# Designing a minibinder for Endoribonuclease L-PSP

Our target is Endoribonuclease L-PSP.

Target sequence: MERTAVNPWDWSIKLGYNQAETIGGTTRQVVCAGQTAMDEEGNPQHPGDMRAQISLALDNLEAVLKAAEMDLSNVIKLGVYATDVDEALKNFDLMGMRFGQHQVAPPMTLLGVTRLAIPGLLFEIEATAAA

Starting binder: GFDNFYDLRMRIASLDAEEFLEFARELREELLEELEEDPDNERARSMLYFIENNAARAAKRLAEEQQ

Backbone model:
Amino acid sequence: MERTAVNPWDWSIKLGYNQAETIGGTTRQVVCAGQTAMDEEGNPQHPGDMRAQISLALDNLEAVLKAAEMDLSNVIKLGVYATDVDEALKNFDLMGMRFGQHQVAPPMTLLGVTRLAIPGLLFEIEATAAA
Amino acid sequence: GFDNFYDLRMRIASLDAEEFLEFARELREELLEELEEDPDNERARSMLYFIENNAARAAKRLAEEQQ
Repeated sequence: MERTAVNPWDWSIKLGYNQAETIGGTTRQVVCAGQTAMDEEGNPQHPGDMRAQISLALDNLEAVLKAAEMDLSNVIKLGVYATDVDEALKNFDLMGMRFGQHQVAPPMTLLGVTRLAIPGLLFEIEATAAA
Repeated sequence: GFDNFYDLRMRIASLDAEEFLEFARELREELLEELEEDPDNERARSMLYFIENNAARAAKRLAEEQQ
């Protein structure tokens, strides 16, 4: 898989994501459902704790990717949704660490939402991945 | 230093690429000193990963623009 950063301007690079990426030479894609702070039995965890919810949501994303024989280095697009964007951003070092350890900065959209589908959830991340 | 990632992003948001690279160099030195004194400081380690990776990408982009 070839991936090339595309930035008509550079302001997002210092914030940890590219404006776009061209993707070529792929053999398969994995389109993930949004991941949240749910345990393996489908119960929400860490009420009121944005940092713990981001951490668990990322663990769940990595577990889904691993089941598809991929990891975070394969992620080509992120959608991120939070009930409190400022609180999520206070803890975005977790995002930078996980994706930075794989040396990727996929294009990303971050939106504030009134609520997530299951009460108590604060943070949701969805990925498209390729190999 | 910075207490949280939101304050760091607010500081960075106003910087152009060259200003960011200088800021990143200075912050990297501060974070390395913090980690030398307390290797278990996970927030400092996470910020170090963030600043190093983003500075590397910004520097690469700046070099490409100067060709």

Every structure here is computed, and the effect of each edit is inferred from those predictions rather than measured.

## 1. Positions 9 and 58

We begin with Arg9Leu and Ala58Met, which together are predicted to improve binding. In the binder's first helix, Leu9 keeps the arginine's contact with target Leu89 but gives up target Leu15. In the third helix, Ala58 only grazed target Ile13, whereas methionine rests against both Ile13 and Asp10. Either the lost charge beside leucines or the longer nonpolar reach could help. This becomes our working design.

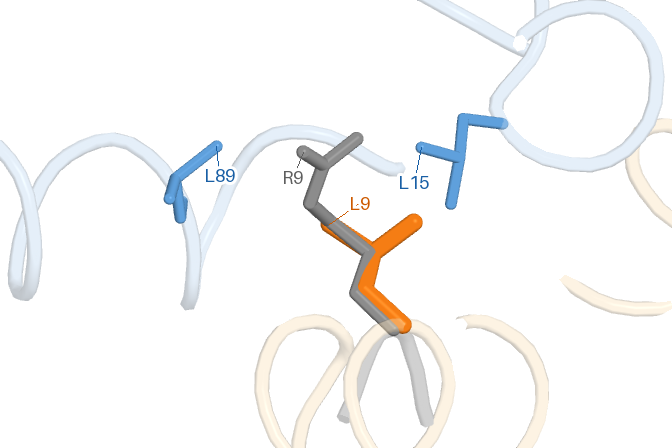
Arg9Leu near target Leu15 and Leu89, with the old side chain gray, the new one orange and target residues blue. Throughout, dashed lines are the polar contacts of just the one model drawn; the text counts only contacts that most of the models share.

## 2. Position 20

Phe20Glu is predicted to impair binding severely. Both side chains, in the second helix, lie against target Lys14, but glutamate makes no salt bridge with it. Binder Leu9 also loses target Leu89, and binder Ile12 loses target Leu15. The ring probably covers the lysine's hydrocarbon stem and supports its own neighbors. We keep phenylalanine.

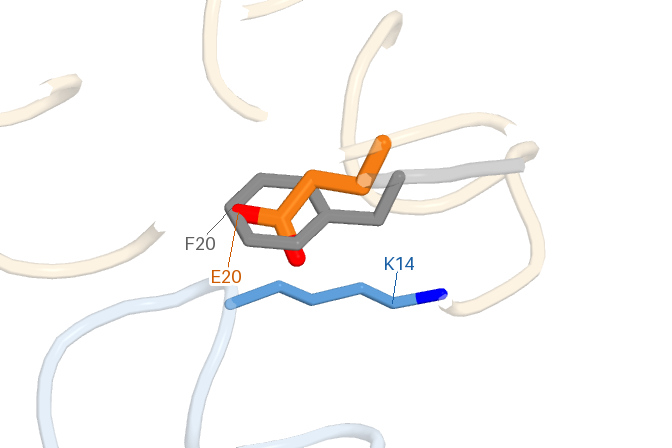
Phe20Glu beside target Lys14.

## 3. Positions 12, 20 and 58

Next come Ile12Met, Phe20Tyr and Met58Ala, and affinity is expected to fall. Met12 trades isoleucine's packing against target Lys14 and Leu15 for a backbone hydrogen bond to Lys14, which Tyr20 still touches. Ala58 surrenders methionine's hold on target Asp10 and Ile13. Binder Phe5 and Tyr6 also lose backbone hydrogen bonds to target Lys90 and Leu89. We cannot single out a cause, and none of these edits is kept.

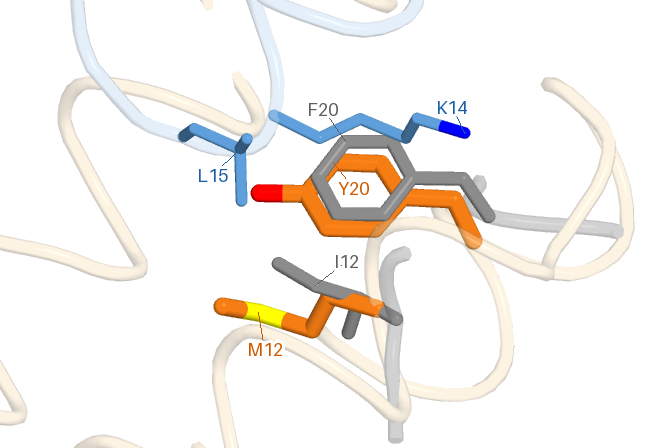
Ile12Met and Phe20Tyr with target Lys14 and Leu15.

## 4. Positions 4, 5 and 43

A variant with Asn4Gln, Phe5Ile and Arg43Tyr is predicted to impair binding. Gln4 lets go of target Lys90. Ile5 touches target Leu89 and Lys90, but loses the ring's contacts with Phe92 and Asp93 and the backbone bond to Lys90. In the third helix, Arg43 had a salt bridge to target Asp93 and hydrogen bonds to Asn91 and the Lys90 backbone; tyrosine merely brushes Asp93. Both helices seem to loosen here, and the working design stands.

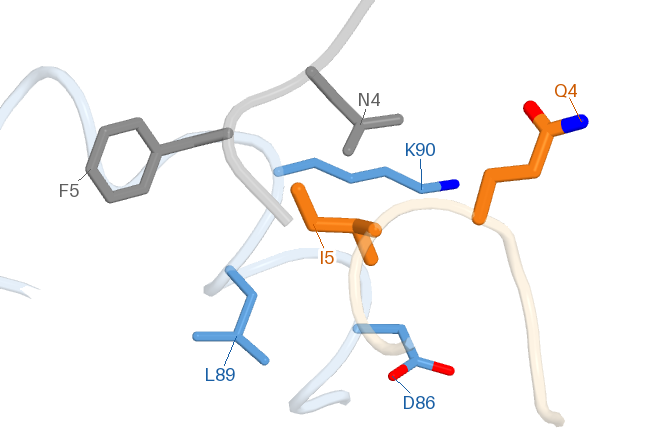
Phe5Ile and Asn4Gln near target Asp86, Leu89 and Lys90, with the old binder laid onto the new pose.

## 5. Positions 43 and 58

Arg43Trp with Met58Tyr is expected to reduce affinity. Tryptophan leans on target Asp93 but makes none of arginine's polar bonds. Tyr58 looks well placed, keeping methionine's neighbors while adding a hydrogen bond to target Asp10 and contact with Lys14. The loss at position 43 may outweigh that gain, and we discard both.

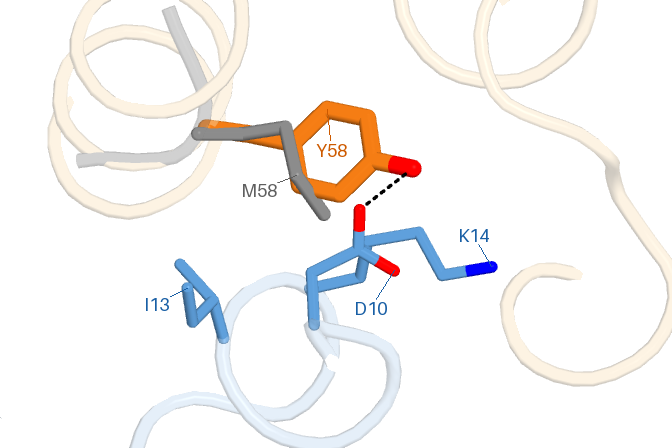
Met58Tyr among target Asp10, Ile13 and Lys14.

## 6. Position 46

On its own, Ser46Gly is predicted to improve binding. Notice that we remove interactions: this third-helix serine hydrogen-bonded to target Asp93 and touched Met97, while glycine only skims Asp93, Gly96 and Met97. But binder Arg43 now nestles against target Arg51 and Asp93, and binder Tyr49 reaches target Gly100. Removing the side chain plausibly lets the helices sit closer. Gly46 joins the working design.

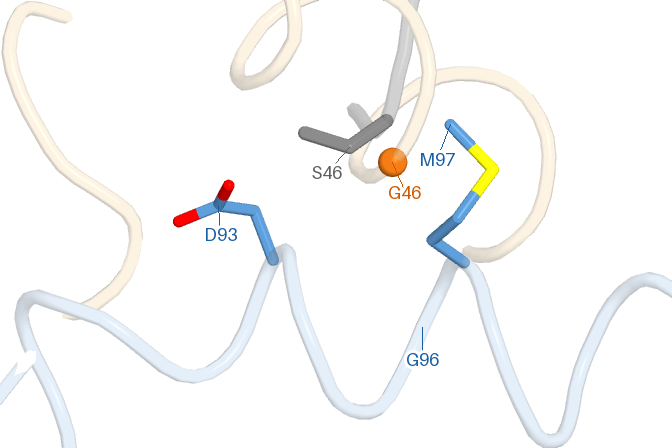
Ser46Gly facing target Asp93, Gly96 and Met97.

## 7. Position 42

With Glu42Asp, predicted binding is about the same. The shorter acid loses glutamate's salt bridge to target Arg51 and only grazes that area, so the bridge appears to contribute little. Glu42 stays.

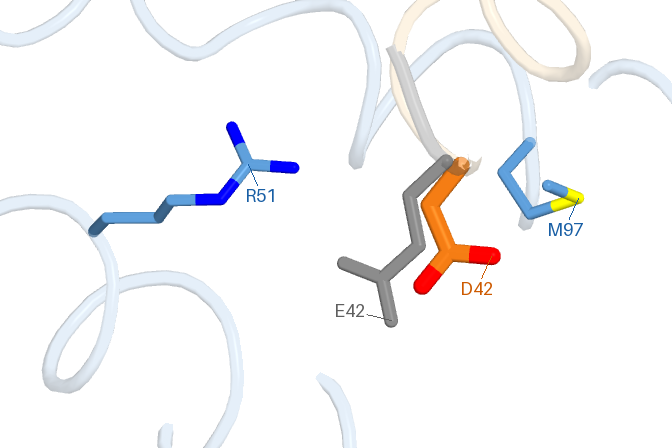
Glu42Asp near target Arg51 and Met97.

## 8. Positions 6, 14 and 54

Together, Tyr6Leu, Ser14Thr and Asn54Ser are expected to enhance affinity. Leu6 preserves tyrosine's contacts with target Asp86, Leu89 and Lys90, including the backbone bond to Leu89. Position 14 stays clear of the target, and position 54 remains in glancing contact around target Lys14. Meanwhile, binder Leu9 shifts from target Leu89 to Leu15, binder Ile12 leaves that leucine, and binder Phe50 gains target Gly16. These rearrangements offer no clear explanation, but all three edits go forward.

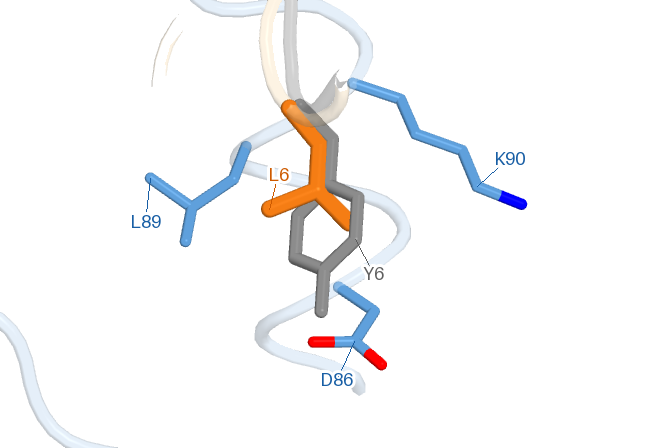
Tyr6Leu against target Asp86, Leu89 and Lys90.

## 9. Positions 4, 5 and 6

Now take Asn4Glu, Phe5His and Leu6Ile: a large drop in affinity is expected. Glu4 loses target Lys90 despite their opposite charges. His5 hydrogen-bonds to the backbone of target Leu89 but abandons Phe92 and Asp93, and Ile6 retains only target Asp86. The backbone-to-backbone bonds at positions 5 and 6 vanish, suggesting that the start of the helix has slipped from its seat. We leave these edits behind.

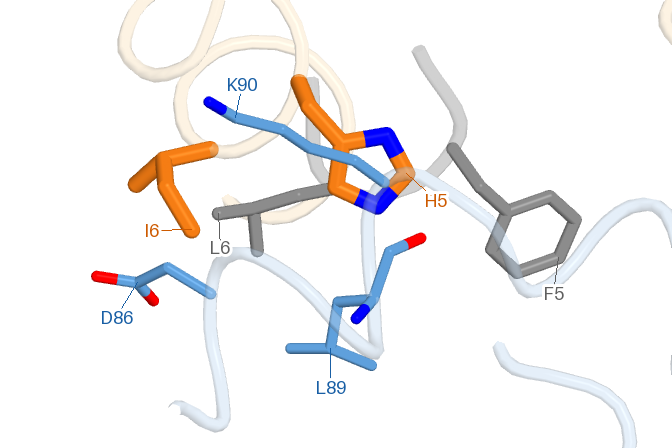
Phe5His and Leu6Ile near target Asp86, Leu89 and Lys90, with the old binder laid onto the new pose.

## 10. Positions 57 and 65

Arg57Gln and Glu65Arg leave expected affinity essentially unchanged. Like arginine, Gln57 hydrogen-bonds to the backbone of target Gln103 and touches Ala105, a job that needs no charge. Binder Asn53 moves its hydrogen bond from the backbone of target Gly100 to that of Val104. Neither residue at position 65 holds the target, and neither edit is adopted.

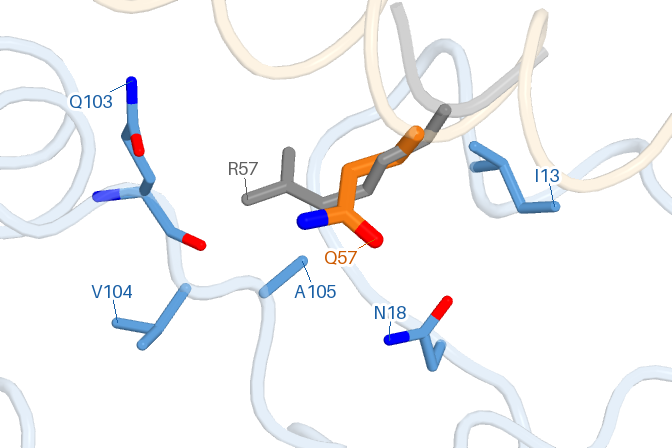
Arg57Gln with target Ile13, Asn18, Gln103, Val104 and Ala105.

## 11. Positions 42, 47 and 57

Combining Glu42Gln, Met47Tyr and Arg57Val is predicted to impair binding sharply. Gln42 loses the bridge to target Arg51, though aspartate lost it at little cost. Tyr47 presses on target Asp93, which methionine only brushed, while binder Arg43 loses its packing there and its bond to target Asn91. Val57 touches target Ile13 instead of Gln103 and Ala105. Crowding near Arg43 and the lost backbone bond at 57 are both plausible causes. The working design is unchanged.

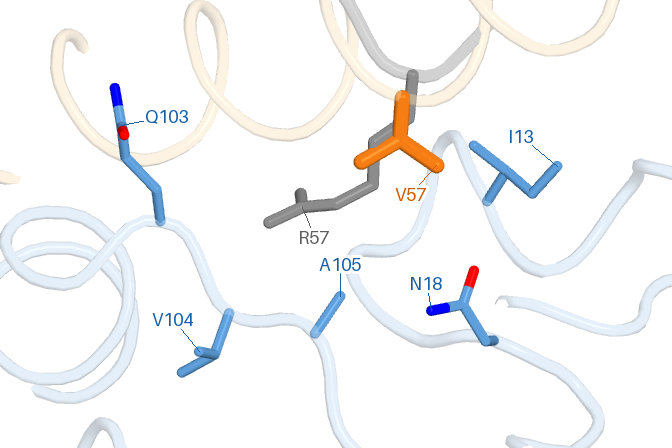
Arg57Val with target Ile13, Asn18, Gln103, Val104 and Ala105.

## 12. Positions 44 and 65

For Ala44Ser with Glu65Arg, we see no real change in predicted binding. Position 44 engages the target in neither form. Near the binder's end, Arg65 this time forms a salt bridge with target Asp10, without evident benefit. We keep neither.

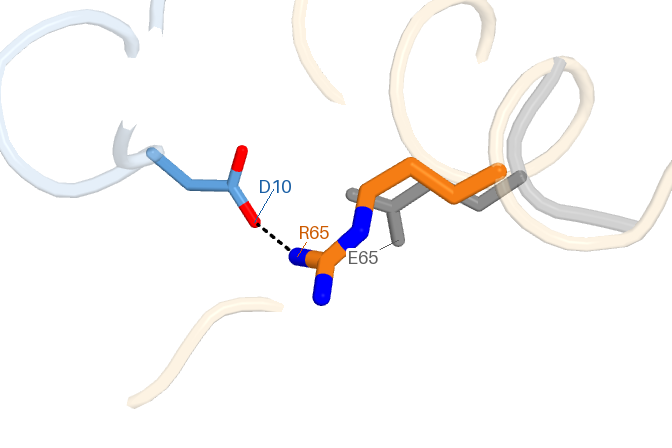
Glu65Arg beside target Asp10.

## 13. Position 12

Ile12Val is expected to leave affinity much as it is. Isoleucine rests on target Lys14, whereas the smaller valine makes only light contact with Lys14 and Leu15. This first-helix position seems to tolerate a little trimming. Ile12 remains.

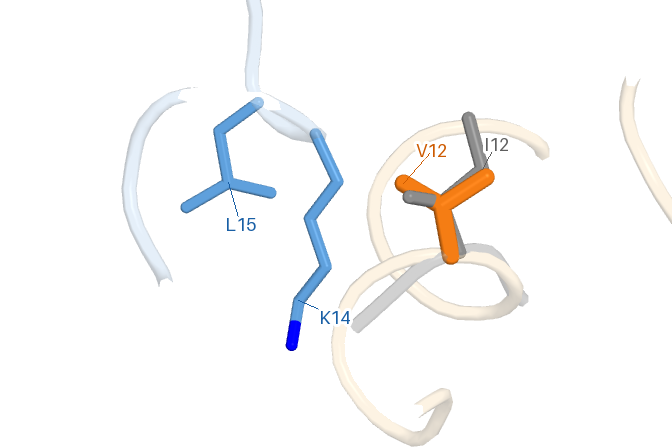
Ile12Val near target Lys14 and Leu15.

## 14. Positions 45 and 57

The pair Arg45Leu and Arg57Gln has little effect on predicted binding. Leu45 lies against target Met97 just as arginine did, suggesting that this contact needs only a hydrocarbon surface. Gln57 again preserves the bond to target Gln103's backbone and the contact with Ala105. We retain both arginines.

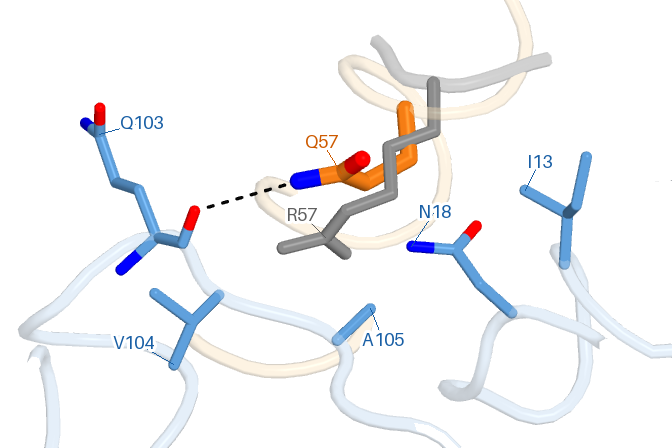
Arg57Gln with target Ile13, Asn18, Gln103, Val104 and Ala105.

## 15. Positions 43, 57 and 58

With Arg43His, Arg57Trp and Met58Arg, affinity is expected to fall steeply. His43 hydrogen-bonds to target Asp93, but the salt bridge and the bonds to Lys90 and Asn91 are gone. Trp57 touches target Ala5 and Ala105 without bonding to Gln103. Arg58 gains a salt bridge to target Asp10 and loses Lys14. The new contacts apparently cannot replace the hydrogen bonds lost along the third helix, and we set this variant aside.

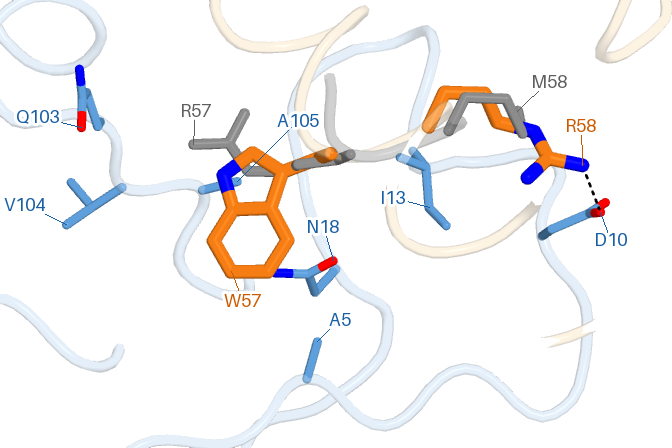
Arg57Trp and Met58Arg with target Ala5, Asp10, Ile13, Asn18, Gln103, Val104 and Ala105.

## 16. Position 9

Leu9Ile makes no appreciable difference to predicted binding. Both isomers touch target Leu15, so nonpolar character may matter more than branching here. We stay with leucine.

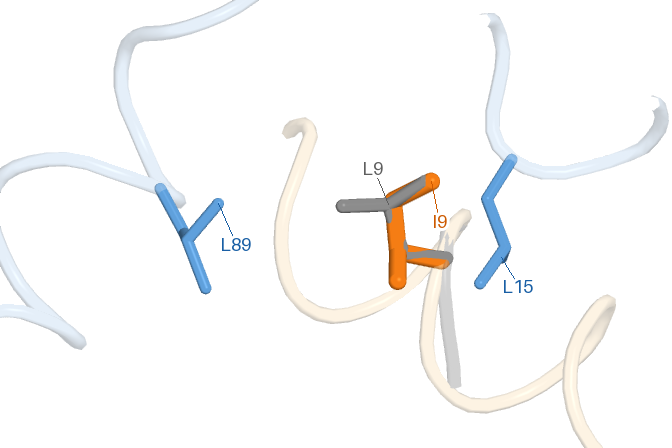
Leu9Ile near target Leu15 and Leu89.

## 17. Positions 43, 46 and 57

Arg43Tyr, Gly46Tyr and Arg57Phe are predicted to impair binding greatly. Tyr43 touches target Asp93 but loses arginine's polar network. Tyr46 puts a ring against target Asp93, Gly96 and Met97, where even serine fared worse than glycine, and binder Arg45 loses target Met97. Phe57 exchanges target Gln103 and Ala105 for Ala5. The added bulk may wedge the helices apart, although no edit is tested alone. None is carried forward.

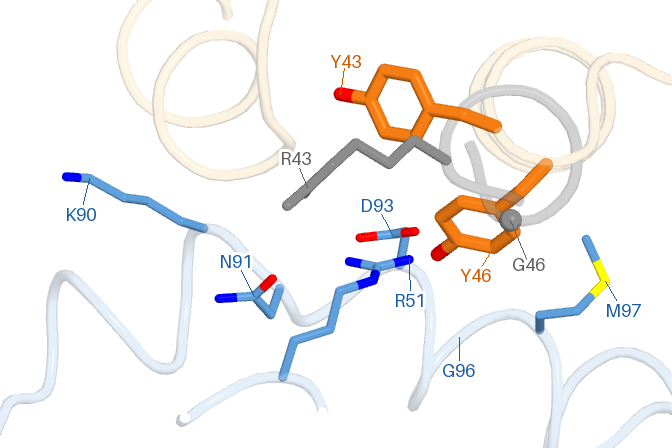
Arg43Tyr and Gly46Tyr with target Arg51, Lys90, Asn91, Asp93, Gly96 and Met97.

## 18. Position 65

By itself, Glu65Arg leaves expected affinity about level. Arginine bridges to target Asp10, where glutamate made no lasting contact. A flexible ion pair at a helix end is probably exposed to water and worth little. Glu65 stays.

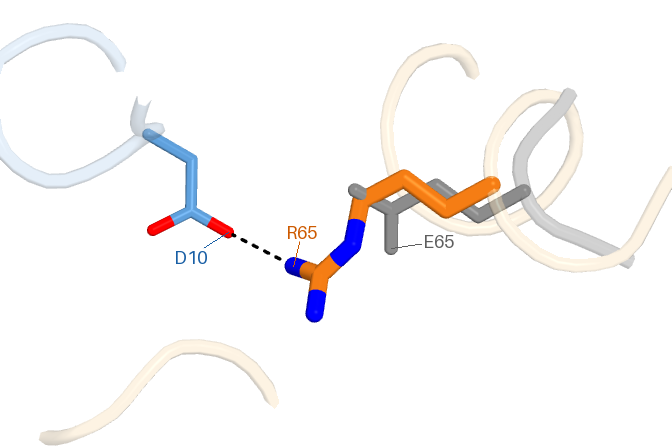
Glu65Arg with target Asp10.

## 19. Position 13

Predicted binding hardly moves with Ala13Asp. Alanine, in the first helix, grazes target Lys14; aspartate grazes Lys14 and Leu15 without forming a salt bridge. A nearby opposite charge does not seem to be enough, and we keep alanine.

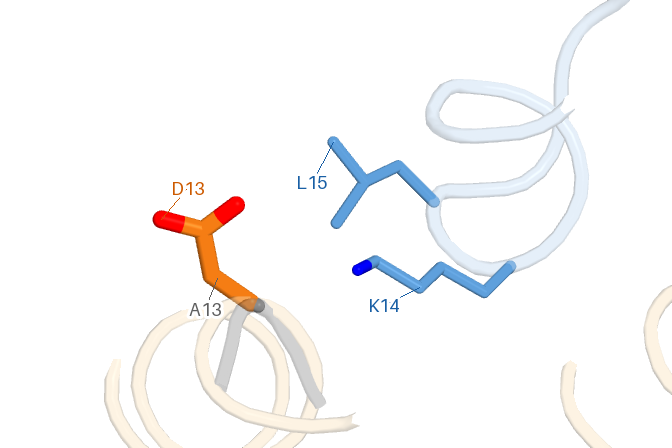
Ala13Asp near target Lys14 and Leu15.

## What this target wants from a binder

Our best design is variant 8, carrying Tyr6Leu, Arg9Leu, Ser14Thr, Ser46Gly, Asn54Ser and Ala58Met. It is predicted to bind far better than the starting design, with a confidently modelled interface.

Final binder: GFDNFLDLLMRIATLDAEEFLEFARELREELLEELEEDPDNERARGMLYFIENSAARMAKRLAEEQQ

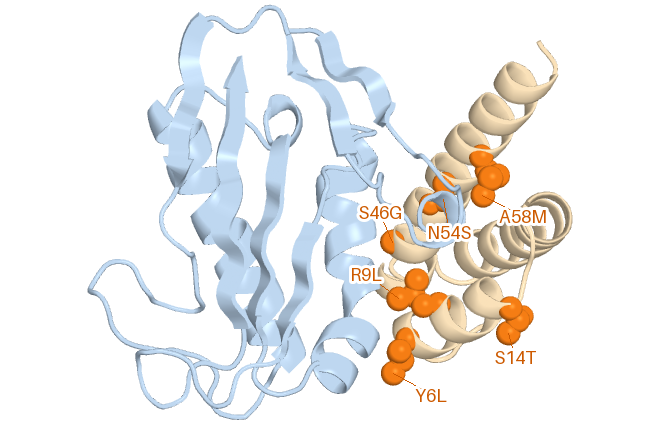
The final complex, with the target pale blue, the binder pale orange and side chains that differ from the start as orange spheres.

Around target Leu89 to Asp93, the predictions favor binder Phe5 and Leu6, with their backbone hydrogen bonds intact, and Arg43, which combines a salt bridge with hydrogen bonds. Every variant replacing Phe5 or Arg43 fares worse, though each carries other edits too. Facing target Asp93, Gly96 and Met97, binder position 46 does best as glycine.

Around target Ile13 to Leu15, they favor nonpolar binder side chains: leucine or isoleucine at 9, isoleucine or valine at 12, phenylalanine at 20 and methionine at 58. Binder position 57 suits a long hydrogen-bond donor, arginine or glutamine, that reaches the backbone of target Gln103.

The predictions argue against an acid at binder position 20 and, less directly, against rings at 43, 46 and 57. Salt bridges from positions 42 and 65 make little difference. What they favor overall is a close fit, nonpolar cover and well-placed hydrogen bonds to the target's backbone.